Substitutions in a minibinder against UreE

The site on the bacterial urease accessory protein UreE posed a mixed chemical problem: an exposed tryptophan and a small hydrophobic patch lay among acidic and basic side chains. A binder had to cover the nonpolar surfaces while accommodating the charges beside them.

Target sequence: MFNLKTTPQIRELPPQDTTGLQMTEIPMTCWDRQKVRRRLKAPDGVELLLALPTGTVLQPGTVLDIQKGRAYQVVAALEEVLVYQPENLTEAMKFAHFIGNQHRDIDFTPEGILVLSDVGLEARLKKLGFQVFADHRPYSARPISEYAHG

Starting minibinder, 80 residues: QRNYNYTNAELDALLRSPEYEQTIIQAADEQGRAQYLYREAVRRHGSPDAPEARAAADRYDRIKSFLQRLSARRRIREAQ

Predicted complex (target, then binder):
């Protein structure tokens, strides 16, 4: 007899230490990680019913659940990004300022500044003279509030 | 406010339209705004399940789908 519709709601994150556990990765986009009240299906077919408190942060590496010696861990899904490689600090600041005005998140990596791609944003960036190229990368932008410390 | 609910024929017509570039730029702006409004609604209501938050998330997803569909059809046309 297989177990139907008895998956409990996940109302809080489990212990994050996974020593000795088998791991199942759950790819989530940046947008998906902002939705902390939802149903997910893991690659092994297990359903996870997220009912986490508002403000719960689902960063890559977060363990969502532990069942029968197996941890279900968030990983950043590959997403289509635009890569900007600024020539100097001034150009980096201009790019970041424009992206902020578009209400978009931004990710900083050693290989360049990343933003989620779409044809409209790409067209606008190129029209403004920013040289960007498309790529598929794990995208881990943090909300601006995570950089603020009181 | 645009609903971005296009048929494939309408997407193909848009690709040939002189308004194509303006439309995709406007859609990208509205997508960013929808995400901002989603975050603000969640903060104000304390829940992503609030009607205002759900409406903003739905709008974000509709615009994302529109831009993705349009991009895919453009690639098909360019391959011909």
């Amino acid at each position: 007899m297989f177990n139907l519709k008895t998956t409990p709601q996940i109302r809080e994150l489990p212990p994050q230490d996974t020593t000795g556990l088998q791991m199942t990765e759950i790819p989530m986009t940046c947008w998906d990680r902002q939705k902390v009240r939802r149903r997910l299906k893991a690659p092994d077919g297990v359903e996870l019913l997220l009912a986490l408190p508002t403000g719960t942060v689902l960063q890559p590496g977060t363990v969502l659940d532990i069942q029968k010696g197996r941890a279900y861990q968030v990983v950043a899904a590959l997403e289509e990004v635009l890569v900007y490689q600024p020539e100097n600090l001034t150009e980096a600041m201009k790019f970041a300022h424009f992206i902020g005005n578009q209400h978009r998140d931004i990710d900083f990596t050693p290989e360049g500044i990343l933003v989620l791609s779409d044809v409209g944003l790409e067209a606008r960036l190129k029209k403004l003279g920013f040289q960007v190229f498309a790529d598929h990368r794990p995208y881990s932008a943090r909300p601006i509030s995570e950089y603020a410390h009181g | 406010q645009r609903n971005y609910n296009y048929t494939n024929a309408e997407l193909d017509a848009l690709l040939r339209s002189p308004e194509y570039e303006q439309t995709i730029i406007q859609a990208a702006d509205e997508q960013g705004r929808a995400q901002y409004l989603y975050r603000e609604a969640v903060r104000r209501h304390g829940s992503p399940d609030a009607p205002e938050a759900r409406a903003a998330a739905d709008r974000y997803d509709r615009i994302k789908s529109f831009l993705q569909r349009l991009s895919a059809r453009r690639r098909i046309r360019e391959a011909q």

Structures and outcomes alike were computed, not measured, with each effect drawn from a comparison of predicted interfaces. In each round, a script made substitutions in the best binder so far, the incumbent. The starting design met the target through helix 2, helix 3 and the loop between them.

Round 1 combined R39T and Y60M. R39, in helix 2, hydrogen-bonded to target Q34 and formed a salt bridge with target D105, while Y60, in helix 3, lay against target W31. The variant was a far poorer predicted binder and could not be placed reliably. Lost charge pairing or aromatic contact might have been responsible, but the two were not separated.

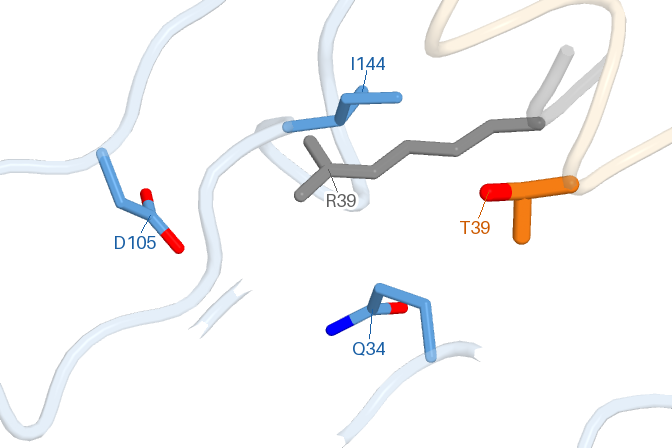
R39T beside target Q34, D105 and I144, with the old side chain gray, the new one orange and target residues blue. Only one of the repeated predictions is pictured each time, with dashes for its possible hydrogen bonds; only those that persist from model to model count as bonds in the text.

Round 2 tried L67V in helix 3, where leucine rested against target D118. This gave a poorer predicted binder, with an uncertain position on the target. Valine's shorter reach or lower helix propensity may have mattered.

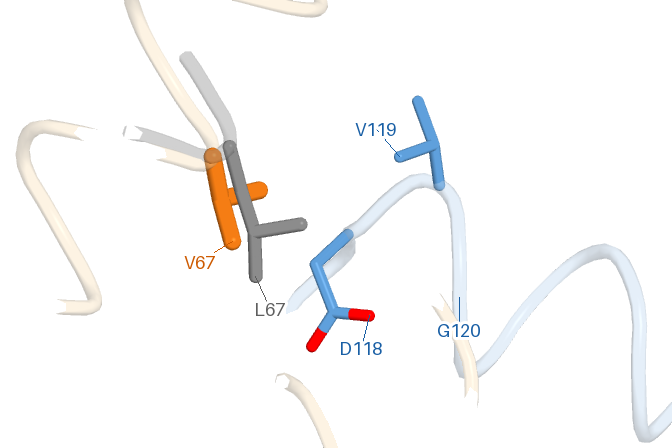
L67V with target D118, V119 and G120.

Round 3 made Y38F at a helix 2 tyrosine that leaned on target W31. The result was a much poorer predicted binder. No dependable complex emerged to explain why removing only a hydroxyl cost so much.

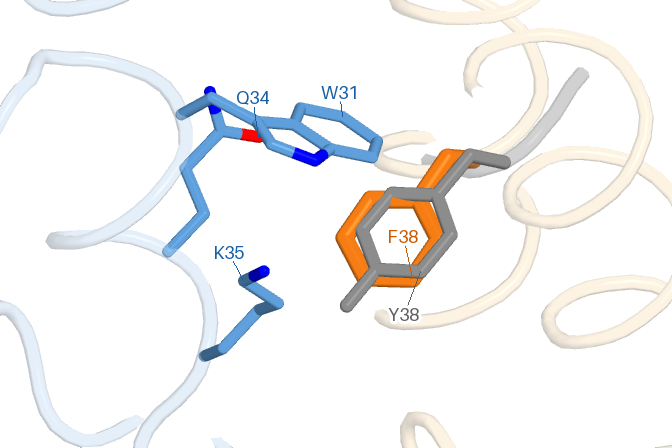
Y38F near target W31, Q34 and K35.

In round 4, P48K replaced the loop proline that touched target R37. It yielded a far poorer predicted binder without a settled binding mode. The lysine may have been repelled by target K35 and R37.

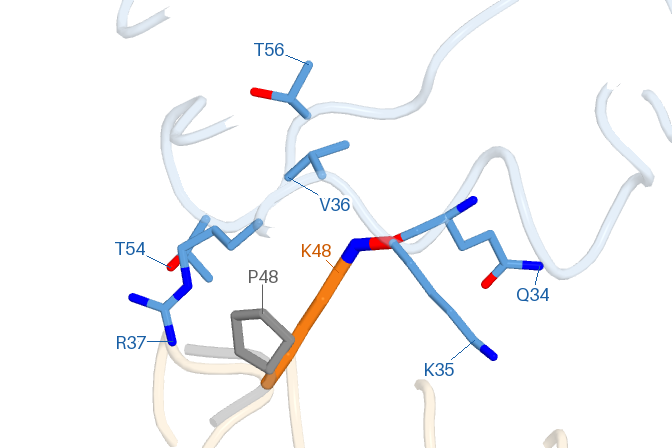
P48K with target Q34, K35, V36, R37, T54 and T56.

Round 5 introduced A28E in helix 2. The alanine sat against target G120 and L121, and its backbone hydrogen-bonded to target R104. The variant was a far poorer predicted binder, and its placement was doubtful. Glutamate was probably too large for this close approach, and would have brought negative charge near target D118.

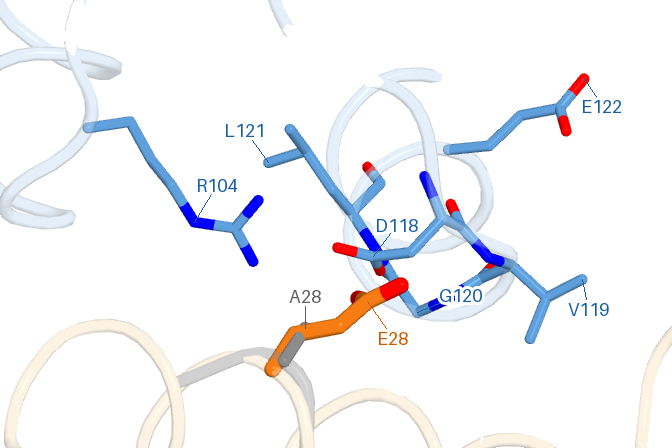
A28E laid onto the earlier design's pose, with target R104 and D118 through E122.

Round 6 tested D29H at the helix 2 aspartate paired with target R124. A much poorer predicted binder resulted, with no trustworthy arrangement of the chains. Histidine, being mostly neutral, presumably could not replace the salt bridge.

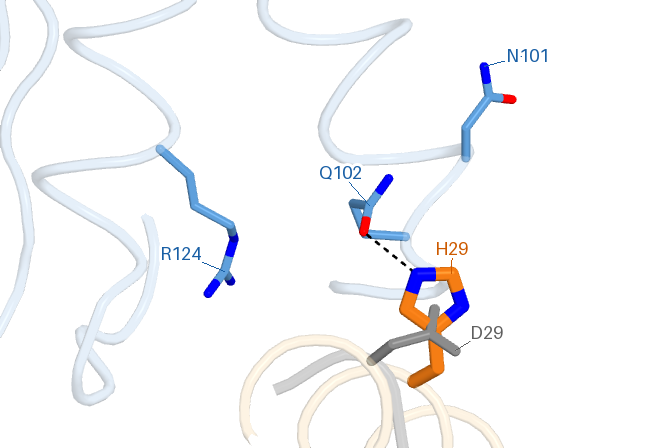
D29H beside target N101, Q102 and R124.

Round 7 made Y36K in helix 2, where the tyrosine contacted target H103. This was a far poorer predicted binder whose contacts could not be assigned reliably. A flexible, charged chain was likely a poor substitute for a ring against histidine.

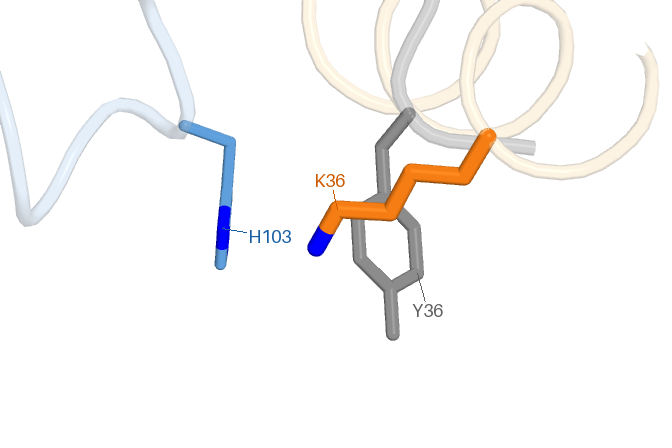
Y36K with target H103.

Round 8 tried Y38W at the tyrosine adjoining target W31. The variant was a better predicted binder and replaced the starting design as incumbent. W38 touched both target W31 and Q34, although binder R39 lost its hydrogen bond to Q34. Together with Y38F, this suggested that the position rewarded a larger aromatic side chain, perhaps also one bearing a polar group.

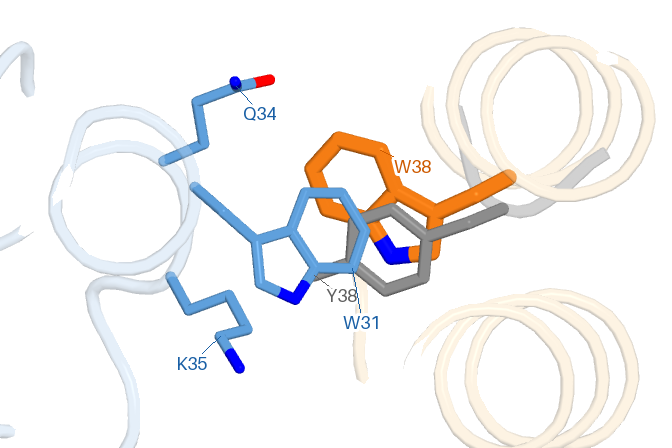
Y38W near target W31, Q34 and K35.

Round 9 introduced A28S. In the incumbent, the alanine touched target G120 and made its backbone hydrogen bond to target R104. Serine gave a far better predicted binder and was carried forward. It kept both contacts and added hydrogen bonds to target R104, D118 and the backbone of L121. Elsewhere, binder R39 regained its bond to target Q34, while binder Q35 lost one to target D105. The hydroxyl seemed small enough to fit where glutamate had not, satisfying polar groups that a methyl could not.

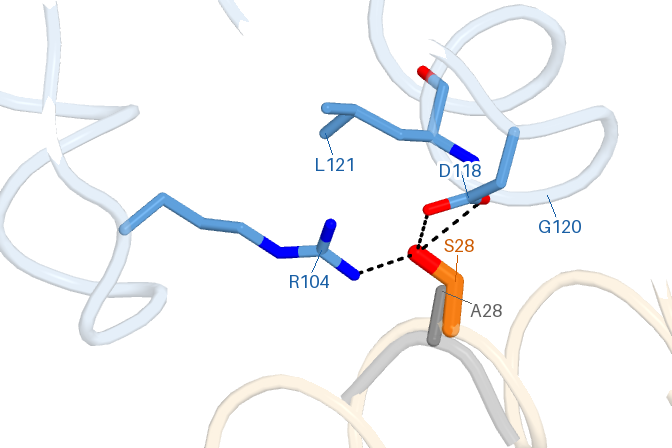
A28S among target R104, D118, G120 and L121.

Round 10 paired Y36Q with L67F, changing the residues that met target H103 and D118, respectively. Together they made a much poorer predicted binder. F67 lay against target D118 and V119, but Q36 found no lasting partner, and binder R39 lost its hydrogen bond to target Q34. Given Y36K, loss of the tyrosine ring was a plausible cause, though F67 could have contributed.

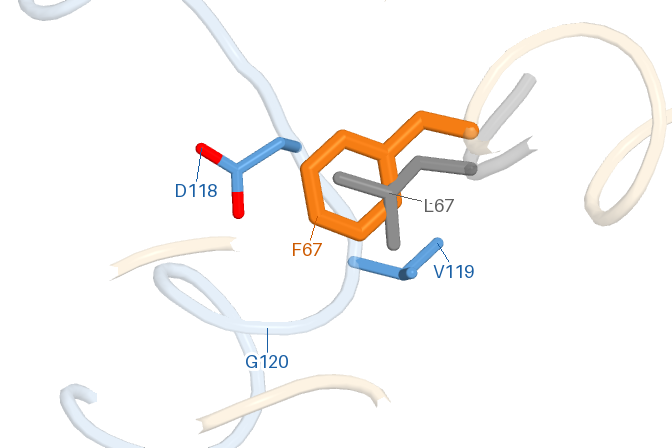
L67F with target D118, V119 and G120.

Round 11 tested S71R at a helix 3 serine that only grazed target V119. The variant was neither a better nor a poorer predicted binder, and the incumbent stayed. R71 contacted target V119, formed a salt bridge with target E80 and hydrogen-bonded to target S117, while binder Q35 recovered its bond to target D105. The cost of ordering and desolvating arginine may have offset these additions.

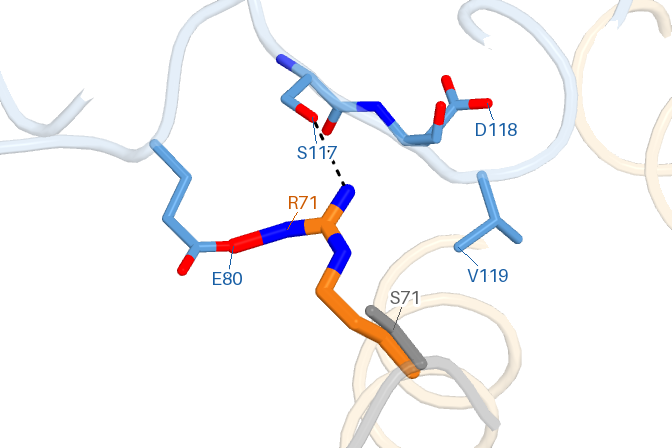
S71R beside target E80, S117, D118 and V119.

Round 12 made D61N in helix 3, where aspartate hydrogen-bonded to target W31. The amide produced a far poorer predicted binder. N61 scarcely reached W31, although binder W38 gained contact with target K35. A carboxylate was probably the stronger acceptor for the indole NH, and better suited to the nearby lysine.

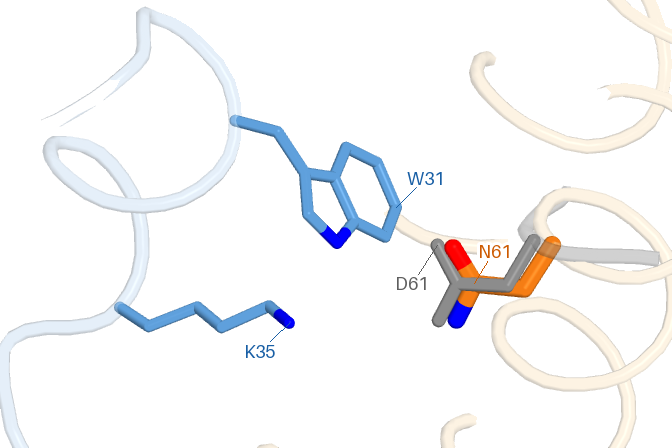
D61N with target W31 and K35.

In round 13, S28P replaced the serine that lay against target G120 and hydrogen-bonded to target R104, D118 and L121. The outcome was a far poorer predicted binder with no credible placement. Proline removed the hydroxyl and may also have distorted helix 2.

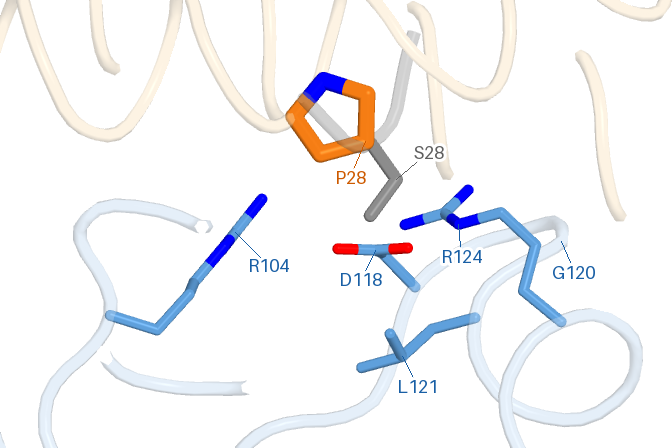
S28P among target R104, D118, G120, L121 and R124.

Round 14 tried P48Q at the loop proline resting on target R37. This was a better predicted binder and became the incumbent. Q48 hydrogen-bonded to the backbone of target Q34 and V36 and lay along target K35. Binder D49 now met target R37 in a salt bridge, and binder D61 formed another with K35. Unlike lysine, a neutral amide could apparently engage this backbone without adding charge to a basic loop.

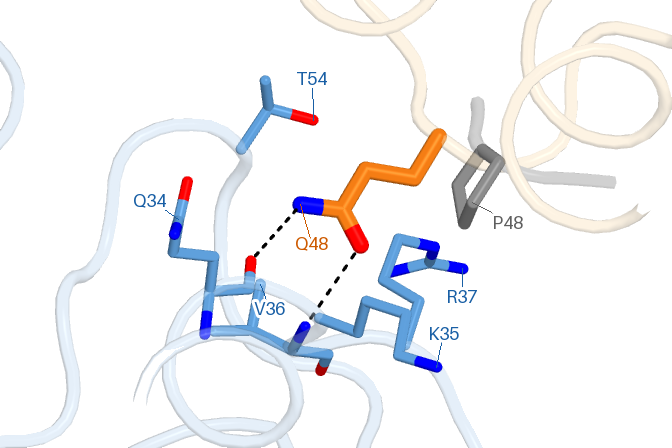
P48Q with target Q34, K35, V36, R37 and T54.

Round 15 combined Q31L and D61E. Binder Q31, in helix 2, only brushed target R104 and D118, whereas D61 bonded to target W31 and K35. The pair gave a better predicted binder, and both substitutions were kept. L31 remained marginal, while E61 preserved the hydrogen bond and salt bridge and also pressed against W31. Glutamate's extra methylene may have helped, but so might leucine's helix propensity, and neither was tested alone.

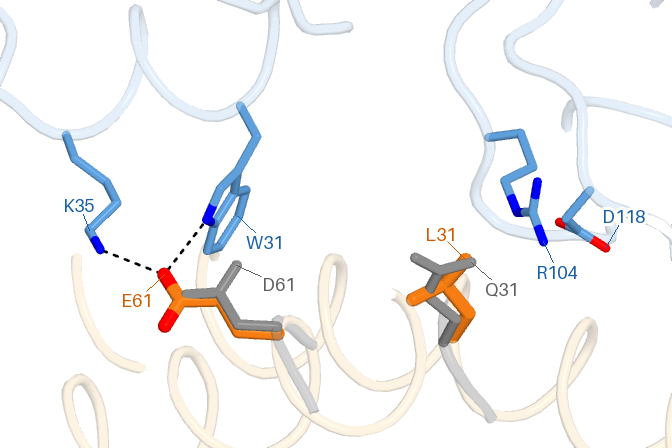
D61E and Q31L with target W31, K35, R104 and D118.

Round 16 made E61R and S71T, changing the glutamate that engaged target W31 and K35 and the serine at the edge of target V119. A much poorer predicted binder came out. R61 lost the W31 contacts and put positive charge beside K35, T71 hardly met V119, and binder D49 lost its packing against target R37. Charge reversal was the likelier cause, consistent with D61N, though it was not isolated.

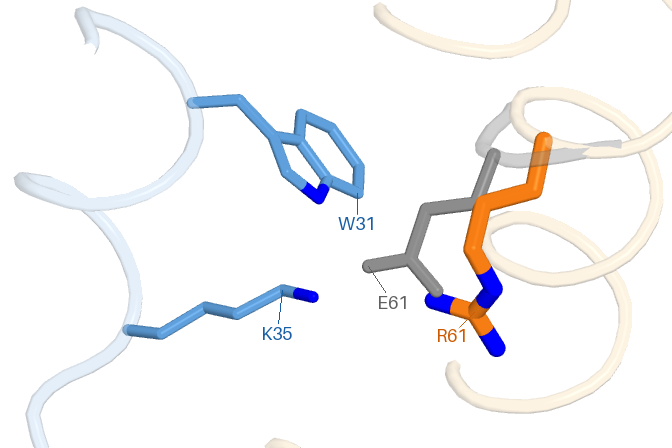
E61R beside target W31 and K35.

Round 17 tested I24V in helix 2, where isoleucine covered target V119 and G120. As a predicted binder, the variant was about equal to the incumbent, which was retained. V24 kept both contacts, and binder I25 gained one with target A123, so the missing methyl group appeared dispensable.

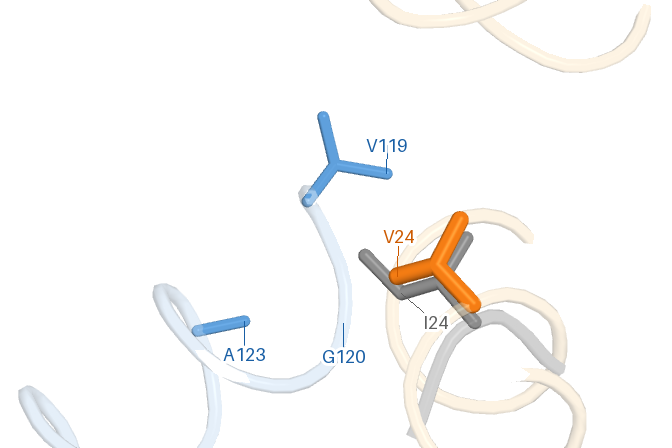
I24V with target V119, G120 and A123.

The best design overall came from round 15 and carried A28S, Q31L, Y38W, P48Q and D61E. It was a far better predicted binder than the start, with a confidently modelled interface.

Final sequence: QRNYNYTNAELDALLRSPEYEQTIIQASDELGRAQYLWREAVRRHGSQDAPEARAAADRYERIKSFLQRLSARRRIREAQ

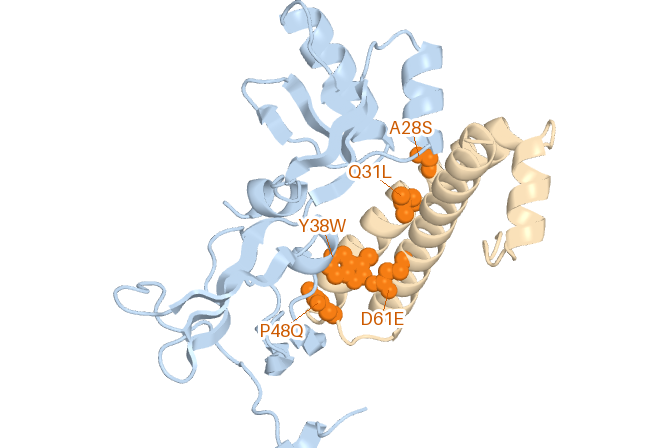
The whole final complex, with the target pale blue, the binder pale orange and side chains that differ from the start as orange spheres.

The predictions favored a binder that surrounded target W31 with Q35, A57, Y60, a large aromatic at position 38 and a carboxylate at 61 that also reached target K35. They favored a small hydroxyl side chain at binder position 28, beside target R104 and D118, and a neutral amide at 48 for the target's loop backbone. Binder E21, D29, R39 and D49 paired with target K127, R124, D105 and R37, respectively. Tyrosine at binder position 36, leucine at 67 and isoleucine or valine at 24 supplied further packing. The predictions argued against glutamate or proline at 28, positive charge facing the target's basic loop, smaller side chains at 38 or 67, and loss of the ring at 36 or the acids at 29 and 61.